# Shaping a nanobody against a DUF1579 protein

The target is a DUF1579 domain-containing protein from Actinomycetes.

Target sequence: MTENTHTDGRHDFDFFHGHWRTRNRKLADVLDRDCTTWVEFDSTLRCEPVLGGLGNVEPFSAPAMPPSGDPLEAMTLRLFDPRTGNWRIWWISARQPGLLDDNPMEGRFNGKHGEFFAVEIINGEEVRVKWDWDDLGPQGALWEQRFSYDDGVTWHLNWSSAHTRSD

Starting nanobody, numbered sequentially along the chain: DVQLQASGGGSVQAGGSLRLSCVASQNISSIEVVGWYRQVPGSQRERVALIFGDLISYAGSVEGRFTISRDNAKNSIYLQMNNLKPEDSAVYYCRALVIEEYWGQGTQVTVSS

Predicted structure:
Amino acid sequence: MTENTHTDGRHDFDFFHGHWRTRNRKLADVLDRDCTTWVEFDSTLRCEPVLGGLGNVEPFSAPAMPPSGDPLEAMTLRLFDPRTGNWRIWWISARQPGLLDDNPMEGRFNGKHGEFFAVEIINGEEVRVKWDWDDLGPQGALWEQRFSYDDGVTWHLNWSSAHTRSD
Amino acid sequence: DVQLQASGGGSVQAGGSLRLSCVASQNISSIEVVGWYRQVPGSQRERVALIFGDLISYAGSVEGRFTISRDNAKNSIYLQMNNLKPEDSAVYYCRALVIEEYWGQGTQVTVSS
Repeated sequence: MTENTHTDGRHDFDFFHGHWRTRNRKLADVLDRDCTTWVEFDSTLRCEPVLGGLGNVEPFSAPAMPPSGDPLEAMTLRLFDPRTGNWRIWWISARQPGLLDDNPMEGRFNGKHGEFFAVEIINGEEVRVKWDWDDLGPQGALWEQRFSYDDGVTWHLNWSSAHTRSD
Repeated sequence: DVQLQASGGGSVQAGGSLRLSCVASQNISSIEVVGWYRQVPGSQRERVALIFGDLISYAGSVEGRFTISRDNAKNSIYLQMNNLKPEDSAVYYCRALVIEEYWGQGTQVTVSS
């Protein structure tokens, strides 16, 4: 038997190190299952490796973040576990200060495409969350968030980020 | 609302070529992200090729064999597939990401050994 034959994925996010400008398109209220109103907004971010490459930290800044349109500072923390070959990813927001939730996204890349999953409770219902990453080389990347309300049978896009390198 | 009509699938022997086309219902010149995806039954839809602005990216399994292109004057997205393998058999879907995502209805590609 083999313990872990999966390719070491600790370099999966190396393409994303550095500074990025991001065009965002997001449903105004992702917690409202019936929301059909989309908002476009810009953000910037800086992704830097930590822990000798076993993680990265990504401060994020948006001058007009929905739903309120107020400025937002947030941070993404990504940690790689070489025992499983998976990443865990946390979003930490100044709109929820002092909180580190216990429900990170978990997943991995296969080649230039990454898939990450979590389960959330929204309005008393389980909702499956999916993130799709596309590594488009050194100058571009895409990230997309989808929800499923039927246990992963159908998926509904509610946020996309198109990243262009800015450094 | 963008509607996409995919075509060009069919049956071919291994080593052969096919060209997929996807025609959009509206002008796509302002659409920054377009692409082709594929799906076999029981599997997740996988990315085959994307165009983001001037950037093009391919899945590793098709790089060097497939070429994505767009013709904004014809509102069309193409996938040239050369040196086809049985593993390329799937339903192929074109996609446009505007504010929302829009998908074509799919076109079946079957590659015989």

Every structure and binding outcome described here is computed rather than measured.

## The CDR loops and the target's strands

Problem: A variant combines p.Glu32Trp, p.Phe52Gln, p.Arg95Met and p.Glu101Arg. Binder Glu32, Arg95 and Glu101 form salt bridges with target Arg23, Glu144 and Arg146, respectively, while Phe52 rests against target Leu136, Gly140, Ala162 and His163. How does binding shift, if at all?

Solution: Predicted binding shifts sharply downward, and no reliable pose emerges. Losing complementary charges may contribute, but no single mutation can be blamed.

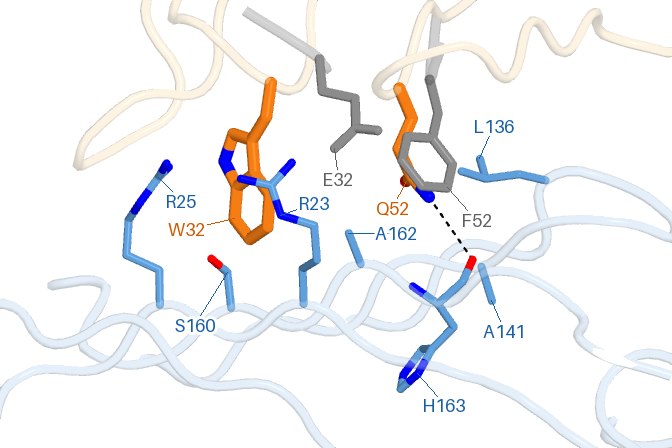
Mutations p.Phe52Gln and p.Glu32Trp appear with old side chains gray, new ones orange, and target residues, including Arg23 and Leu136, blue. Only one of the repeated predictions is pictured each time, with dashes for its possible hydrogen bonds; a bond that most other predictions lack is treated as absent in the text.

Problem: Binder Leu55 contacts target Gln139, and Leu97 grazes target Glu144, Leu157 and Ser160. If the budget covers only improvements, does p.Leu55Ile with p.Leu97Val qualify?

Solution: It doesn't; predicted binding falls steeply. The binder cannot be placed confidently, so contacts offer no explanation.

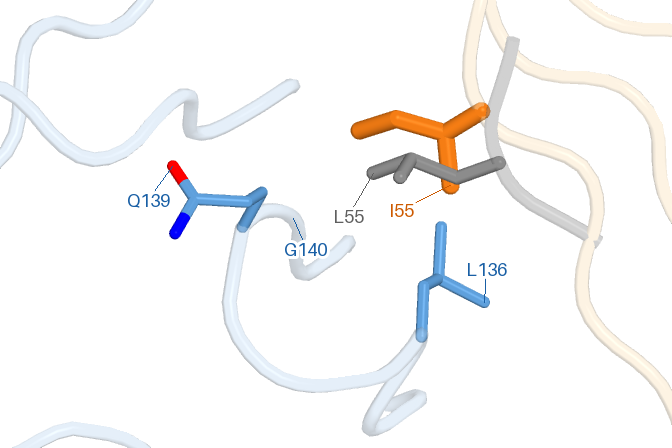
Mutation p.Leu55Ile is shown beside target Leu136, Gln139 and Gly140.

Problem: Binder Ile28 has no stable contact, while Ile99 lies against target Arg25, Trp38 and Glu40. Is p.Ile28Val with p.Ile99Leu worth synthesizing for tighter binding?

Solution: Likely yes; the predicted gain is large, and this variant becomes the incumbent, the design that further mutations build on. Val28 makes no stable contact either, and Leu99 keeps the same partners. Elsewhere, binder Glu32 gains a salt bridge to target Arg25, and binder Phe52 and Leu55 reach target Leu142 and Leu136, respectively. The interface may settle differently, though neither mutation can be credited alone.

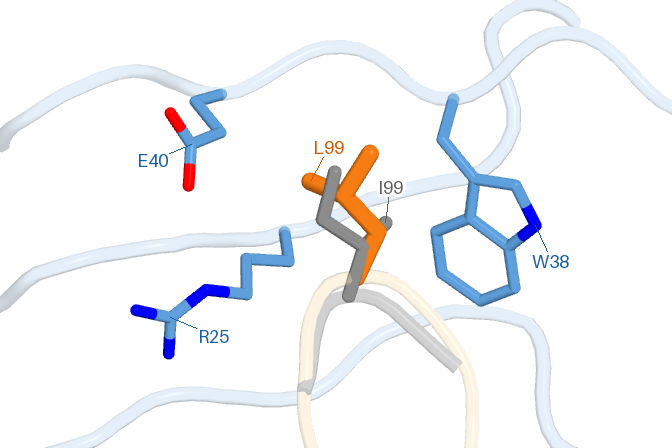
Mutation p.Ile99Leu is shown with target Arg25, Trp38 and Glu40.

Problem: Binder Leu55 now touches target Leu136 and Gln139, and binder Ile56 brushes that same leucine. What does p.Leu55Phe with p.Ile56Val do to affinity?

Solution: It greatly reduces predicted affinity. Phe55 adds target Gly140, but Val56 makes no lasting contact, and binder Ser57 loses its hydrogen bond to the target's Asp135 backbone. The bulkier ring may displace CDR2.

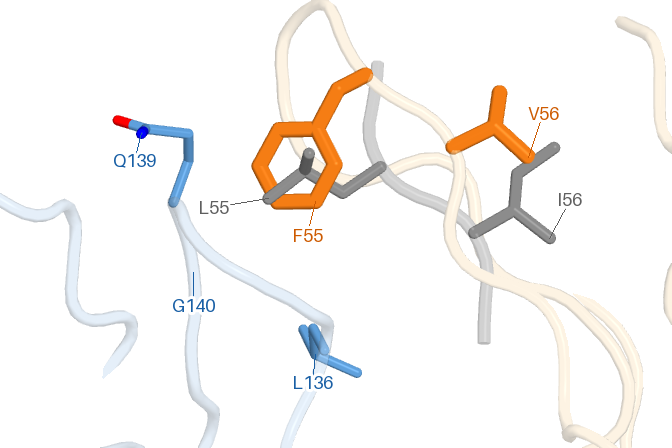
Mutations p.Leu55Phe and p.Ile56Val appear beside target Leu136, Gln139 and Gly140.

Problem: The backbone of binder Val98 hydrogen-bonds to target Arg25. Is p.Val98Lys predicted to strengthen or weaken binding?

Solution: It is predicted to strengthen it, and Lys98 joins the incumbent. Lysine only skims target Arg25, without the hydrogen bond, so the contacts do not explain the gain.

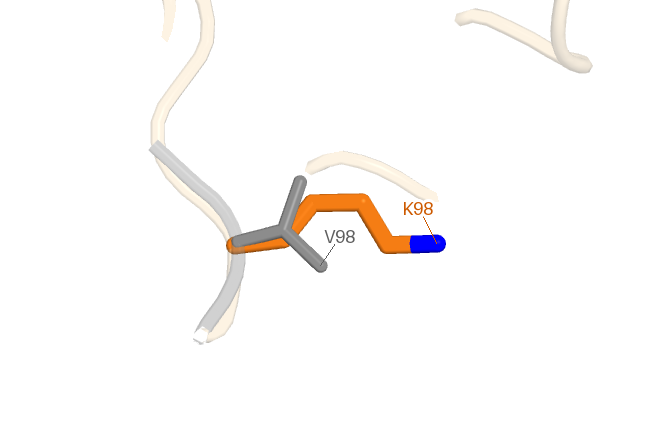
Mutation p.Val98Lys is shown with no target residue close enough to draw.

## CDR2 and CDR3 around target Leu136 and Glu144

Problem: Binder Phe52 and, faintly, Ile56 touch the target's Leu136 patch; Arg95 pairs with target Glu144, and Leu99 meets the target's Trp38 patch. Can p.Phe52Ala, p.Ile56Tyr, p.Arg95Leu and p.Leu99Thr together be regarded as beneficial?

Solution: No, they are predicted to be highly detrimental, leaving no dependable pose. Stripping away both nonpolar surface and a salt bridge is a plausible cause.

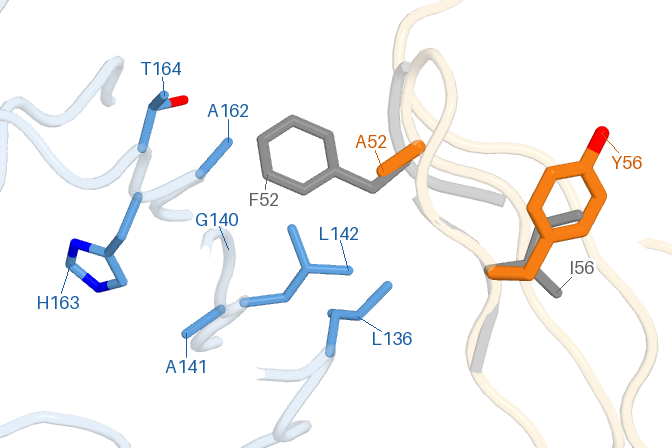
Mutations p.Phe52Ala and p.Ile56Tyr are laid onto the incumbent's pose near target Leu136, Leu142 and Ala162.

Problem: Binder Phe52 spans target Leu136, Gly140, Leu142, Ala162 and His163. Binder Ser57 touches target Leu136 and bonds to the Asp135 backbone. How does binding shift with p.Phe52Leu and p.Ser57Thr?

Solution: Predicted binding hardly shifts, so the incumbent stays. Leu52 retains only target Leu136, Thr57 preserves serine's contacts, and binder Leu97 gains target Leu142. That new packing may offset the loss of the ring.

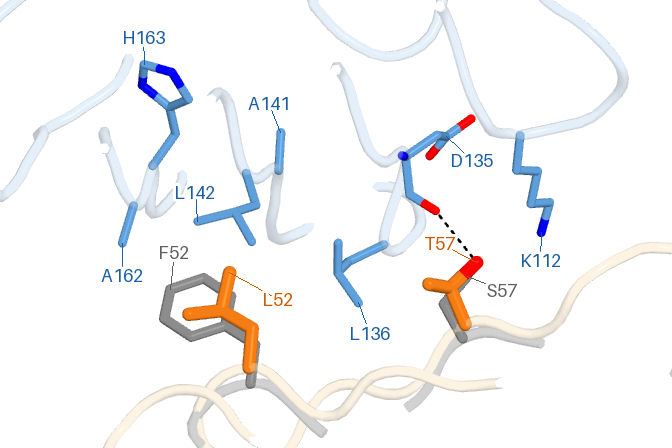
Mutations p.Phe52Leu and p.Ser57Thr appear with target Asp135, Leu136 and Leu142.

Problem: Binder Gly53, next to the broadly packed Phe52, has no steady partner. Does p.Phe52Leu with p.Gly53Arg qualify for a budget reserved for improvements?

Solution: It doesn't; predicted binding is about flat, and neither mutation is kept. Leu52 again touches only target Leu136, while Arg53 hydrogen-bonds to target Thr164 and binder Leu50 and Leu97 add packing. Gains and losses seem to cancel.

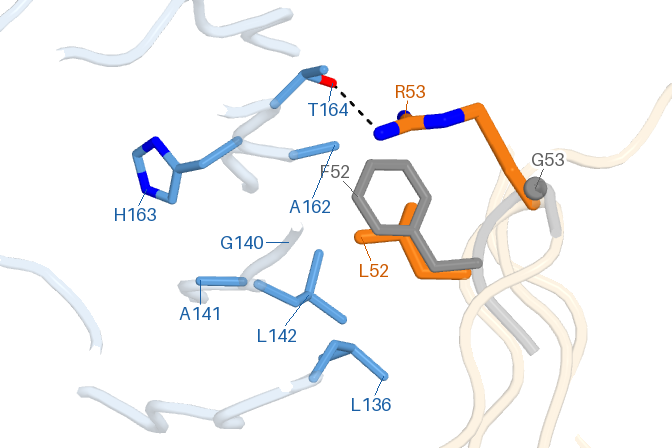
Mutations p.Phe52Leu and p.Gly53Arg appear with target Leu136, His163 and Thr164.

Problem: Binder Phe52 covers the target's Leu136 patch, whereas Leu97 only grazes target Glu144, Leu157 and Ser160. Is p.Phe52Met with p.Leu97Lys worth synthesizing?

Solution: No, it is expected to bind worse. Met52 keeps target Leu136, Leu142 and Ala162. Lys97 contacts target Leu157 and hydrogen-bonds to Ser160, but brings positive charge near target Arg25, where repulsion may outweigh those additions.

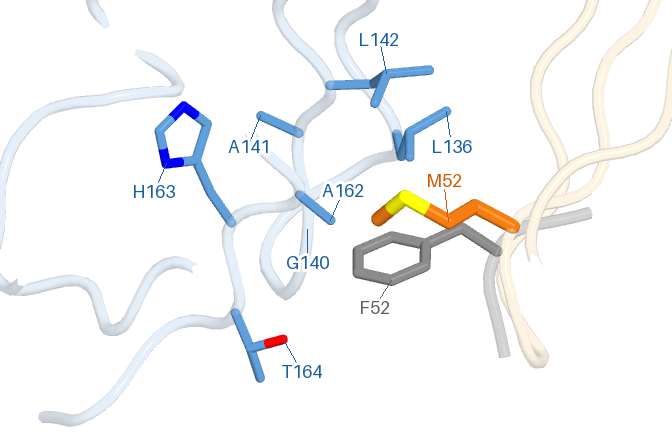
Mutation p.Phe52Met is shown with target Leu136, Leu142 and Ala162.

Problem: A basic question follows for the same lightly engaged binder Leu97: what does p.Leu97Arg alone do to affinity?

Solution: It reduces predicted affinity severely. Arg97 forms a salt bridge with target Glu144 and leans on Leu157, yet also approaches target Arg25. As with lysine, positive charge appears unsuitable here, even with an acidic partner available.

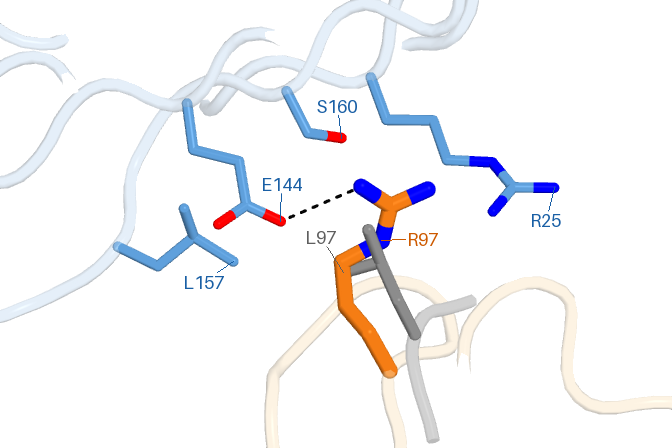
Mutation p.Leu97Arg is shown among target Arg25, Glu144, Leu157 and Ser160.

Problem: Binder Val33 and Phe52 both rest on target Leu142. Is p.Val33Thr with p.Phe52Tyr predicted to strengthen or weaken binding?

Solution: It is predicted to weaken it. Thr33 scarcely reaches target Leu142, and Tyr52 keeps target Leu136, Leu142 and Ala162 but loses Gly140 and His163. Both mutations add a hydroxyl near nonpolar surface, where shedding water may be costly.

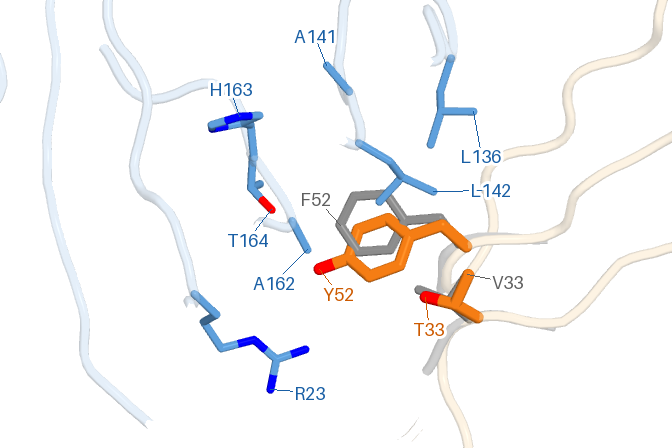
Mutations p.Phe52Tyr and p.Val33Thr appear with target Leu136, Leu142 and Ala162.

Problem: Binder Phe52 and Ser57 share target Leu136, Gly53 lacks a partner, and Leu99 contacts target Arg25, Trp38 and Glu40. Can p.Phe52Leu, p.Gly53Arg, p.Ser57Thr and p.Leu99Val together be regarded as beneficial?

Solution: Yes, they are predicted to be beneficial, and all four enter the incumbent. Arg53 hydrogen-bonds to target Thr164 and the His163 backbone. Leu52 holds target Leu136, while Thr57 and Val99 keep their predecessors' partners. Binder Arg47 gains a bond to the target's Lys112 backbone, and Leu97 meets target Leu142. Since the CDR2 mutations look neutral in the earlier pairs, the gain could come from their union, from Val99, or from both.

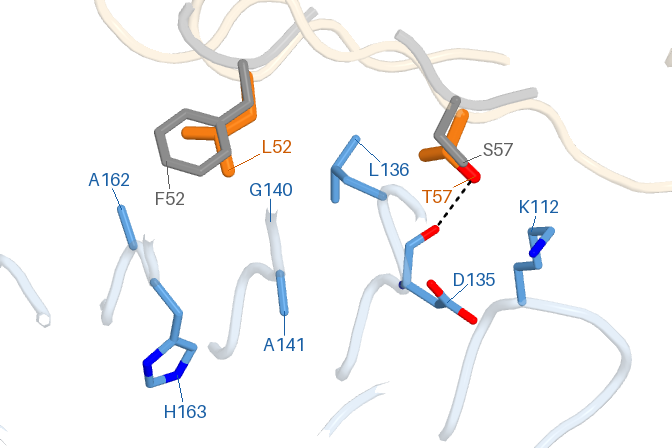
Mutations p.Phe52Leu and p.Ser57Thr appear with target Lys112, Asp135 and Leu136.

## The surfaces around target Gln139, Thr164 and Trp38

Problem: Binder Leu55 sits against target Leu136 and Gln139. How does binding shift, if at all, with p.Leu55Arg?

Solution: Predicted binding shifts downward. Arg55 keeps both partners, but binder Arg53 loses its bond to the target's His163 backbone. A second arginine so close may unsettle the loop.

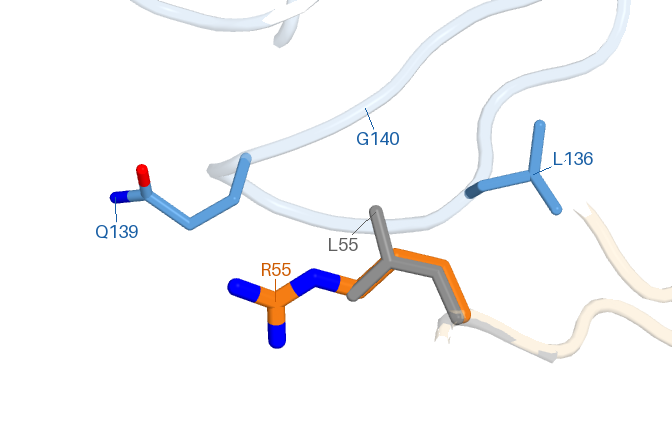
Mutation p.Leu55Arg is shown beside target Leu136, Gln139 and Gly140.

Problem: Binder Arg53 bonds to target His163 and Thr164, and Glu100 both touches and hydrogen-bonds to target Trp38. With funds only for tighter binders, does p.Arg53Asn with p.Glu100Phe qualify?

Solution: It doesn't; computed binding goes down. The shorter Asn53 finds no stable partner, and Phe100 touches target Trp38 without the hydrogen bond. Lost polar contacts at either position could be responsible.

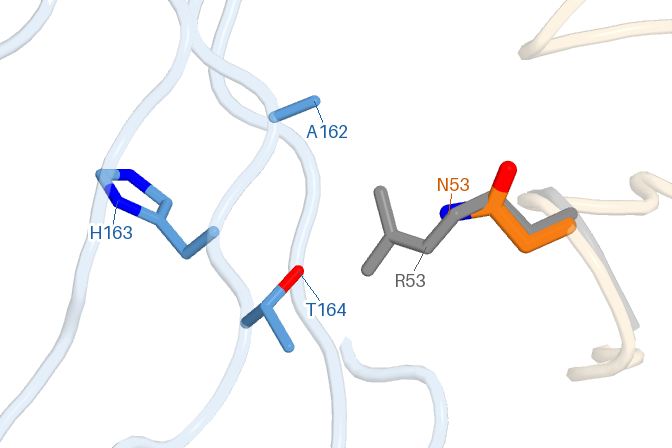
Mutation p.Arg53Asn is shown with target Ala162, His163 and Thr164.

Problem: Binder Glu32 pairs with target Arg25. Binder Leu50, Leu52 and Thr57 share target Leu136, with Leu50 also touching target Asp134 and Thr57 bonding to target Asp135. Is a variant with p.Glu32Asp, p.Leu50Gly, p.Leu52Phe and p.Thr57Leu worth synthesizing?

Solution: No, it is predicted to bind far worse. Asp32 keeps the salt bridge and Phe52 adds target Ala162, but Gly50 loses its packing and Leu57 lacks the hydrogen-bonding hydroxyl. Those losses are plausible causes, though neither is isolated.

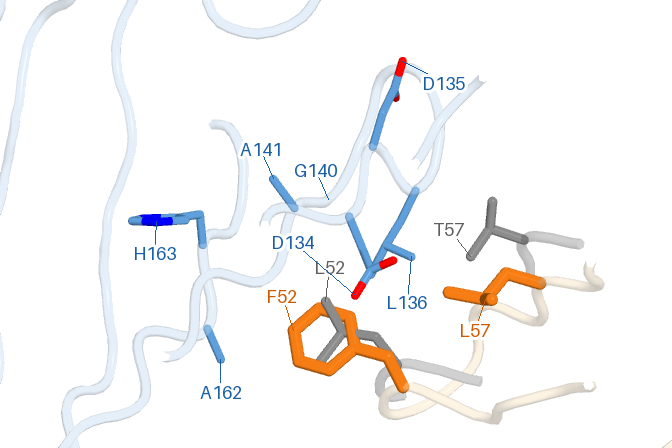
Mutations p.Leu52Phe and p.Thr57Leu appear with target Asp135, Leu136 and Ala162.

Problem: Binder Arg53 bonds to target His163 and Thr164, Val99 occupies the target's Trp38 patch, and Arg95 and Glu101 pair with target Glu144 and Arg146. What do p.Arg53Tyr, p.Arg95Ser, p.Val99Phe and p.Glu101Pro together do to affinity?

Solution: They reduce predicted affinity drastically, and no trustworthy pose remains. Both CDR3 salt bridges lose their binder partners, and proline may also distort the loop.

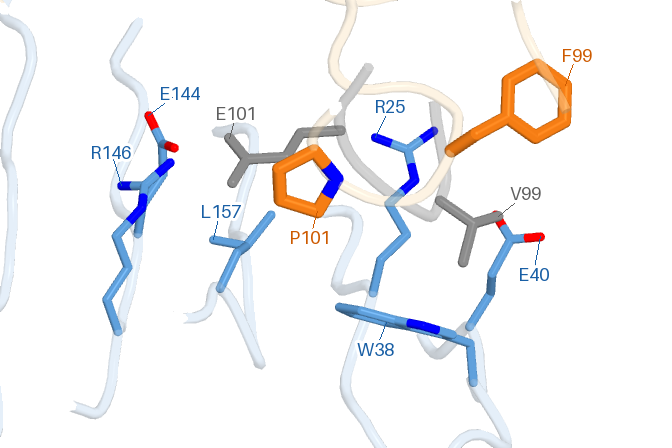
Mutations p.Val99Phe and p.Glu101Pro are laid onto the incumbent's pose near target Trp38, Arg146 and Leu157.

## The whole interface

The best design carries p.Ile28Val, p.Phe52Leu, p.Gly53Arg, p.Ser57Thr, p.Val98Lys and p.Ile99Val relative to the start. Its interface is confidently modelled, and its predicted binding is far better.

Final sequence: DVQLQASGGGSVQAGGSLRLSCVASQNVSSIEVVGWYRQVPGSQRERVALILRDLITYAGSVEGRFTISRDNAKNSIYLQMNNLKPEDSAVYYCRALKVEEYWGQGTQVTVSS

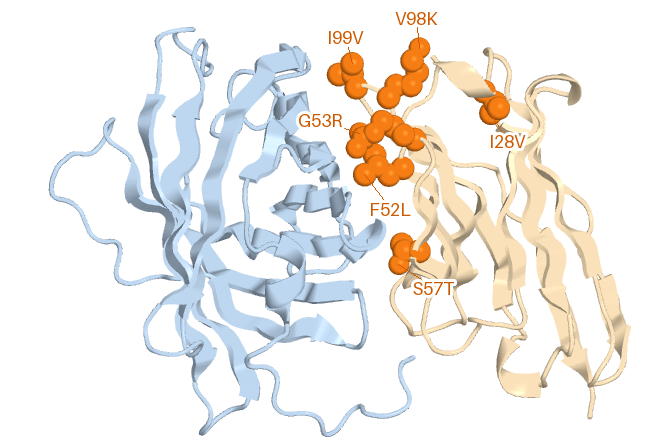
The final complex shows the target in pale blue and the binder in pale orange, with side chains that differ from the start as orange spheres.

The predictions favor nonpolar cover for target Leu136 and Leu142, supplied by binder Val33, Leu50, Leu55, Leu97 and either leucine or phenylalanine at 52. Around it, they favor a small hydroxyl side chain at binder 57 for the target's Asp135 backbone and, in combination with the other retained mutations, Arg53 reaching target His163 and Thr164.

Near target Trp38, the favored designs have an aliphatic residue at binder 99 and a hydrogen-bonding Glu100; Lys98 helps for reasons the contacts leave open. They also keep binder Glu32, Arg47, Arg95 and Glu101 paired with target Arg25, Asp134, Glu144 and Arg146, respectively, although none of these pairs is tested alone.

The predictions disfavor positive charge at binder 55 or 97 and, on the weaker evidence of combined mutations, added hydroxyls at 33 and 52 or removal of the CDR3 salt bridges.